User: My target is an ArsR-type helix-turn-helix domain-containing protein from a Chloroflexota bacterium.

Its sequence: MADIALFGESAVRRQILRTFFARPGIVRHVRELARELGWSATIVGQELDRLERTGILTSERIGRARRYRIDEQSPIASEIRSLVQKTIGIEARIRDTIADLPGIDEAFLYGSYARGDERSTSDLDLFVIGPVDQELLSERLTEAERELGRDINVASYERGELERLRTEGDLFIEQVFDGARVPLISRQATT

My starting 63-residue minibinder: SFEERLREAERLFAEFRDAPRIQKLRAEYEEAVEANGGRPSPGYAAYFLQNLRDYKLKEERRQ

Structure prediction before any mutation:
Amino acid sequence: MADIALFGESAVRRQILRTFFARPGIVRHVRELARELGWSATIVGQELDRLERTGILTSERIGRARRYRIDEQSPIASEIRSLVQKTIGIEARIRDTIADLPGIDEAFLYGSYARGDERSTSDLDLFVIGPVDQELLSERLTEAERELGRDINVASYERGELERLRTEGDLFIEQVFDGARVPLISRQATT
Amino acid sequence: SFEERLREAERLFAEFRDAPRIQKLRAEYEEAVEANGGRPSPGYAAYFLQNLRDYKLKEERRQ
Repeated sequence: MADIALFGESAVRRQILRTFFARPGIVRHVRELARELGWSATIVGQELDRLERTGILTSERIGRARRYRIDEQSPIASEIRSLVQKTIGIEARIRDTIADLPGIDEAFLYGSYARGDERSTSDLDLFVIGPVDQELLSERLTEAERELGRDINVASYERGELERLRTEGDLFIEQVFDGARVPLISRQATT
Repeated sequence: SFEERLREAERLFAEFRDAPRIQKLRAEYEEAVEANGGRPSPGYAAYFLQNLRDYKLKEERRQ
């Protein structure tokens, strides 16, 4: 719903945005992207031009080809990235893949993705709190990995175990909670 | 227990030692051990075991 309100009904536009925001440093030209997405080069070219005019993408001509990338020089680049990821990208796709699993109290991303310093080869780091079934979680994360083309490393703890680890000053747990985090699921604990 | 988790993790590292993802996890594990004075913290141990078990489940589904 929010994705249609923000990006319109254009399926090709959403697919293009997902492509460029899937990893740092994605660069594509029209024919390459059209082939990958299964759209005509005319349709893809029109959408790329629109996205460039709005400041989301930028391009340069290299020989006869125009190559597009995210416009990192835009003063609103980080806001655009956050919006894409929360509605149609990495954050939305992971959240939606696991949201109906019983036992998830909280879930968030941490590590290089959350810090904003990931490389194109970086994994996604997911933290899950609650008594979730590990086999079901594994199955859903495998699905998310396939759709995103990125490996997901999981840290999963029941709340009682997590509280004990924090009380004991566990180095890993302290580093995660002292660092940047991107919330995906936030549910109130039962009283 | 913590010691049982470590033994299981070492068995899974050995079982899948040639898998690139497991090699990456092992390198991260060794860094964590060095940073924590020669043993993983209990939180790291649980994390590594979870991801090794996840990898094994993924491999079983591929069959």

Where is the binding site?

Model: It spans the target's I152–Y157 strand, the helix bearing S138, T142 and E145, and a patch around D170 and F172. The binder meets it mainly through helix 3. Every structure and outcome here is computed rather than measured.

User: For the first trial, can you tell me whether Y47I damages the interface?

Model: Yes, predicted binding suffers. On binder helix 3, Y47 rests against target N153, V154, A155 and F172. Isoleucine keeps A155 and F172 and adds Y157, but loses N153 and V154. Despite new contacts elsewhere, the broad ring seems better suited to covering this strand.

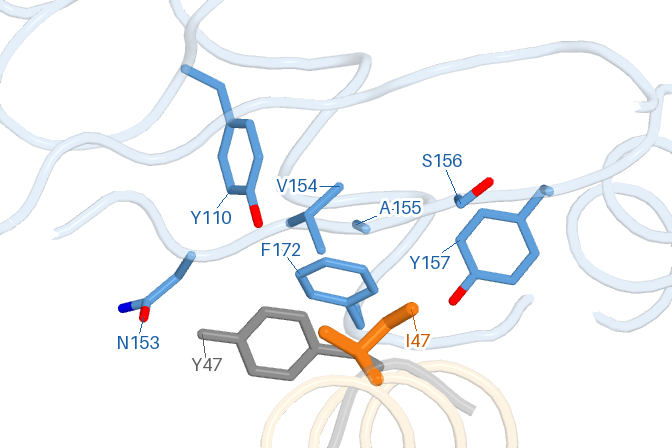
Y47I near target N153, V154, A155 and F172, with the old side chain gray, the new one orange and target residues blue. Throughout, dashed lines are the polar contacts of just the one model drawn; some don't hold up in repeat predictions, and the text doesn't count them.

User: Would K58R bind any differently from the running best, still the starting design?

Model: No, essentially no differently in the predictions. Arginine keeps this helix 3 position's salt bridge to target E145, and also packs against and hydrogen-bonds to target T142. Binder D54 loses its hydrogen bond to target S138, perhaps offsetting that gain.

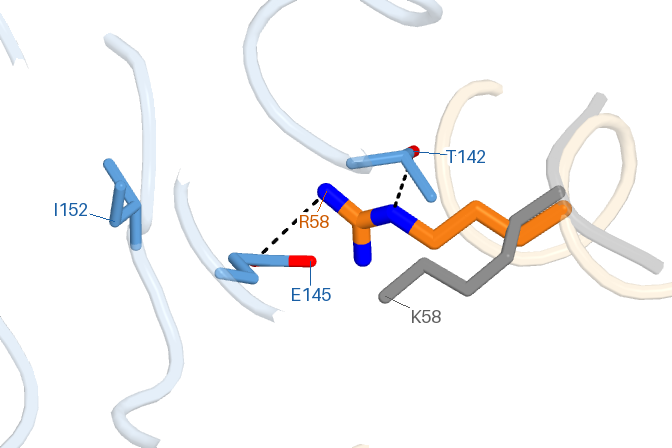
K58R beside target T142, E145 and I152.

User: True or false: N51Y would boost affinity.

Model: False; predicted affinity stays level. On helix 3, N51 touches target N153 and hydrogen-bonds to the backbone of target V154. Tyrosine keeps only the N153 contact, and binder R21 loses polar links to target E145, I152 and N153. The contacts don't explain why this is tolerated.

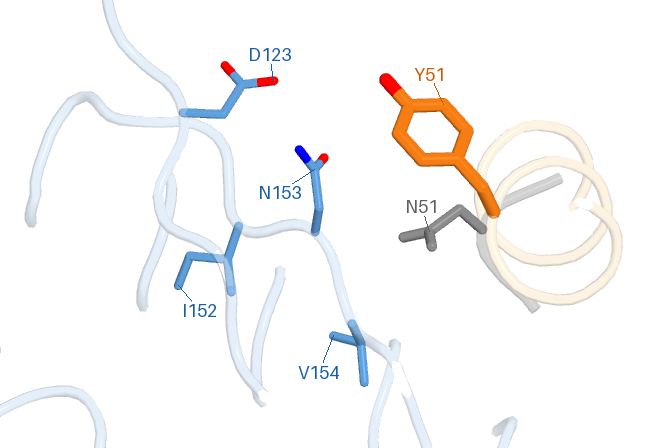
N51Y beside target I152, N153 and V154.

User: Briefly: G43K and binding?

Model: It is predicted to impair it severely. The backbone of G43, on binder helix 3, hydrogen-bonds to target Y157 and D170. With lysine, the binder cannot be placed reliably. Such a close approach probably leaves no room for a long side chain.

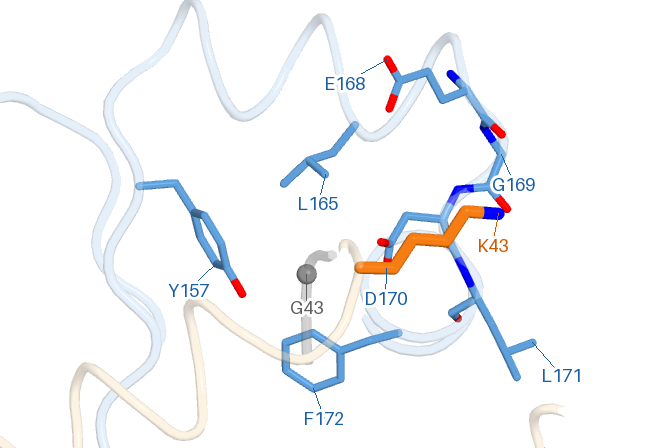
G43K laid onto the earlier design's pose, near target Y157, L165 and D170.

User: Is Y44T better, worse, or the same as the running best?

Model: About the same, as modelled. Y44 on helix 3 leans on target F172, whereas threonine only grazes target D170 and F172. Binder Y47 loses target N153, while binder K58 gains target T142. The ring at 44 appears dispensable.

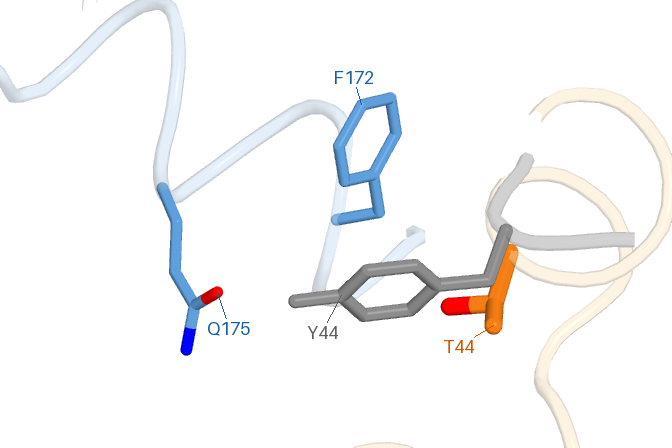
Y44T beside target F172 and Q175.

User: Does G43H damage the interface?

Model: Yes, predicted binding suffers badly. Glycine's backbone bonds to target Y157 and D170 give way to an uncertain binding arrangement, plausibly because histidine's ring crowds that spot.

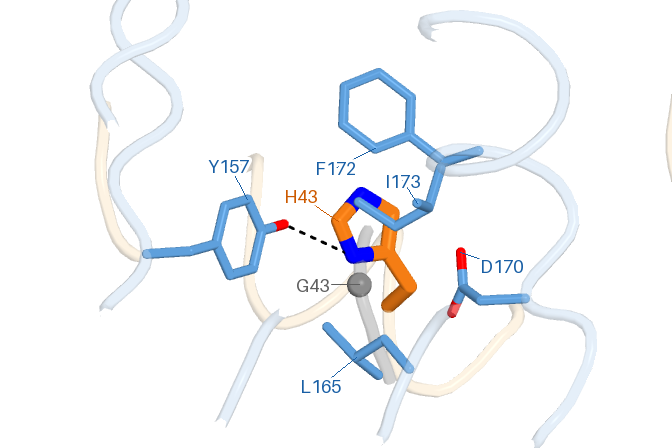
G43H near target Y157, D170 and F172.

User: Would G43I leave the binder binding any differently?

Model: Yes, it is expected to bind far more weakly. No dependable pose emerges. Although target L165 and F172 offer hydrophobic surface nearby, branched isoleucine probably obstructs the backbone approach that glycine allows.

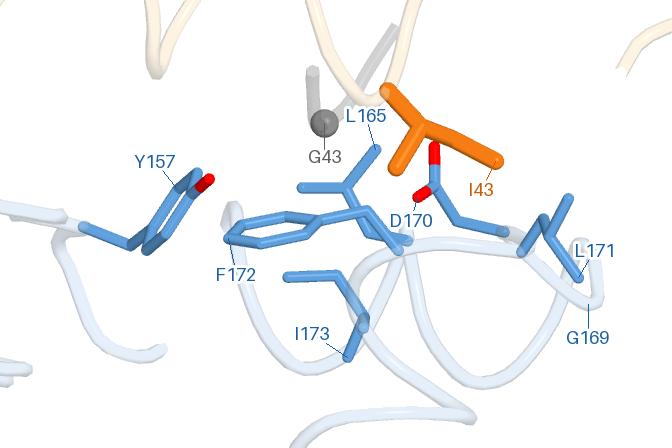
G43I laid onto the earlier design's pose, near target Y157, L165, D170 and F172.

User: True or false: Y44L would raise affinity.

Model: False; computed affinity holds about steady. Leucine takes over tyrosine's contact with target F172, as suits a hydrophobic side chain. Binder K58 and R61 add packing against target T142 and S138 respectively, while binder R21 loses its hydrogen bond to target N153.

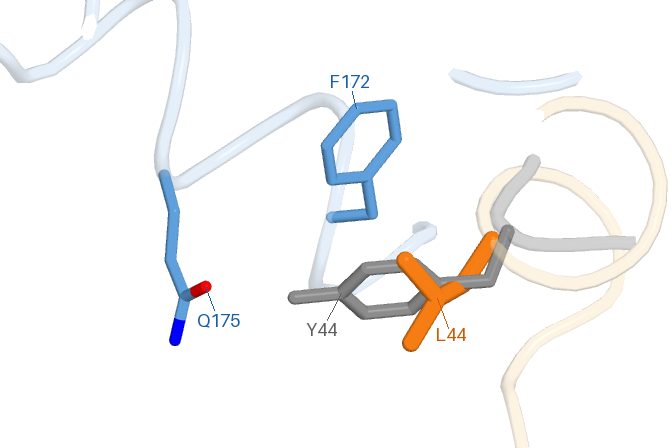
Y44L beside target F172 and Q175.

User: In brief, what does D54N do to binding?

Model: It improves predicted binding. On helix 3, aspartate hydrogen-bonds to target S138, whereas asparagine simply rests against it. Removing a negative charge may ease repulsion from that target helix, which carries E135, E139 and E145. The D54N design becomes the running best.

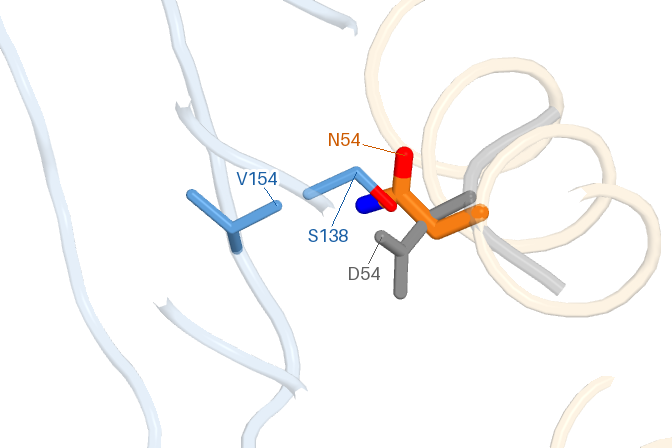
D54N beside target S138 and V154.

User: Is adding G43E better, worse, or the same as this new running best?

Model: Far worse, by prediction. Where glycine bonds to target Y157 and D170, glutamate yields no trustworthy placement. Repulsion from D170 could contribute, but positive and neutral replacements also fare badly, pointing to size.

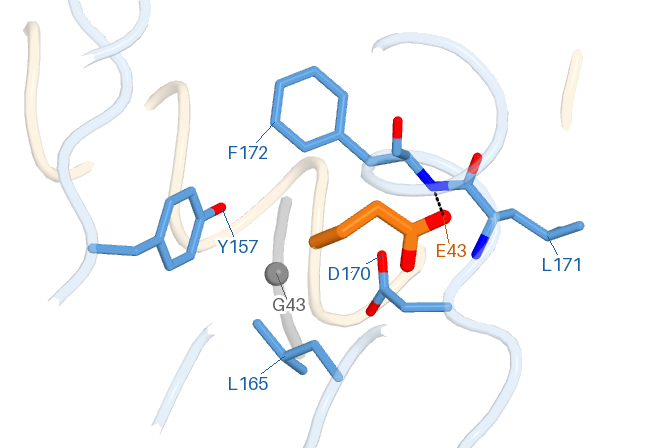
G43E near target Y157, L165 and D170.

User: Can you tell me whether G43D harms the interface?

Model: Yes, modelled binding drops sharply. Even the shorter aspartate leaves the binder's position unresolved. The backbone bonds to target Y157 and D170 may depend on glycine's tiny size or its conformational freedom.

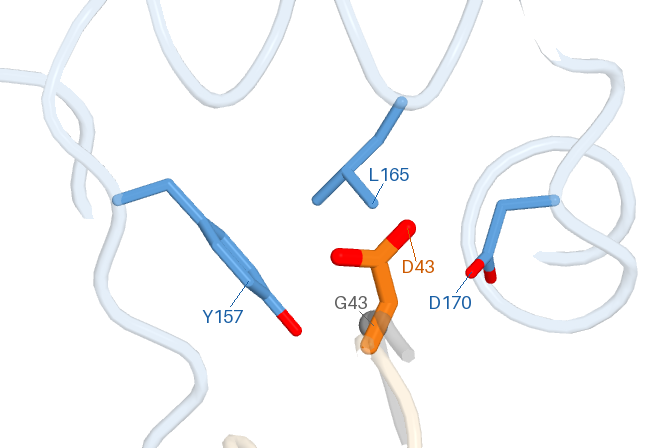
G43D laid onto the earlier design's pose, near target Y157, L165 and D170.

User: Would Y44I bind differently from the running best?

Model: Yes, more weakly in the predictions. Tyrosine's packing against target F172 dwindles to a glancing touch of D170 and F172. Binder Y47 loses target N153, and binder N54 loses target S138. Threonine makes similarly sparse contact without a penalty, though before D54N, so the contacts don't fully explain the difference.

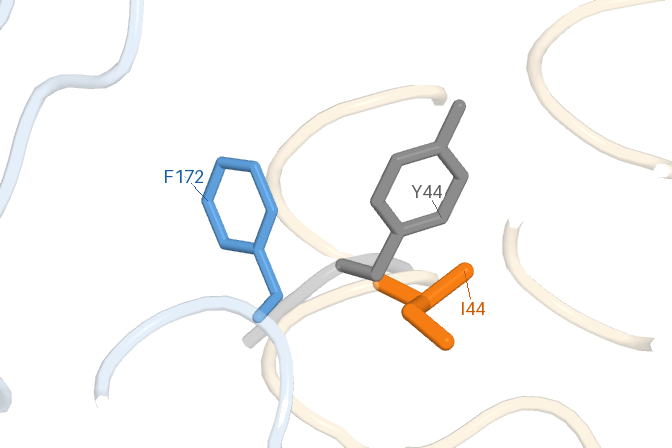
Y44I beside target F172.

User: True or false: E30Q would boost affinity.

Model: True, predicted affinity goes up. Neither glutamate nor glutamine at this helix 2 position touches the target consistently, so contacts offer no explanation. One possibility is that a less negative binder suits the acidic site. The running best now carries E30Q/D54N.

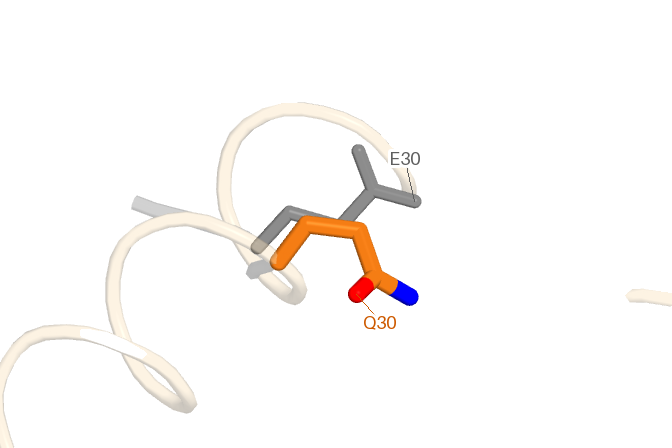
E30Q, with no target residue close enough to be drawn.

User: Briefly: N51L and binding?

Model: Essentially no predicted effect. Leucine stays against target N153 but cannot make asparagine's hydrogen bond to the V154 backbone. Binder Y47 loses target N153 and V154, binder Q50 gains contacts with target Q134 and S156, and binder R21 trades a hydrogen bond to target I152 for one to N153. These shifts may balance out.

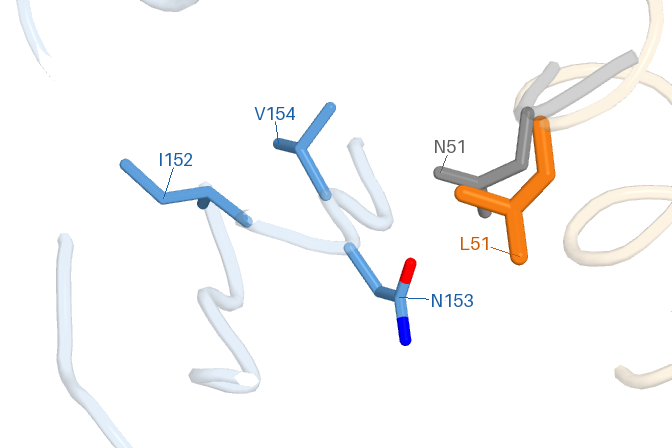
N51L beside target I152, N153 and V154.

User: Is R21L better, worse, or the same as the running best?

Model: Worse, as computed. From helix 2, R21 forms salt bridges with target E145 and D151 and hydrogen-bonds to the target's I152 backbone. Leucine merely brushes D151, and binder N54 loses target S138. This acidic patch appears to prefer a long, positive side chain.

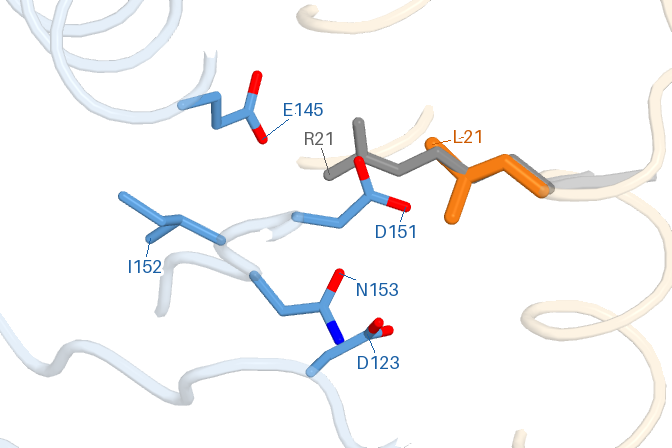
R21L near target E145, D151 and I152.

User: Which design is best overall?

Model: E30Q/D54N, which has a confidently modelled interface and far better predicted binding than the start.

Its sequence: SFEERLREAERLFAEFRDAPRIQKLRAEYQEAVEANGGRPSPGYAAYFLQNLRNYKLKEERRQ

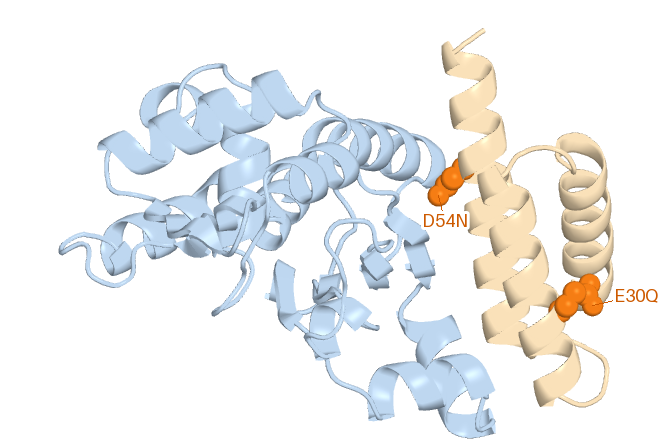
The whole final complex, with the target pale blue, the binder pale orange and the E30Q/D54N side chains as orange spheres.

User: What does this target want from a binder?

Model: The predictions favor glycine at binder position 43, close against target Y157 and D170; tyrosine at 47, covering the target strand and F172; and arginine at 21, pairing with target E145 and D151. They also prefer neutral amides to acids at binder positions 30 and 54.

Lysine or arginine serves at 58, opposite target E145. Position 51 accepts asparagine, tyrosine or leucine, and 44 accepts tyrosine, leucine or threonine. Binder R5 and K24 form salt bridges with target E161 and D123 respectively, and binder S41, Q50 and R61 add hydrogen bonds, though no substitution tests these.

For predicted binding, avoid isoleucine at 44 or 47, leucine at 21 and, above all, added bulk at 43.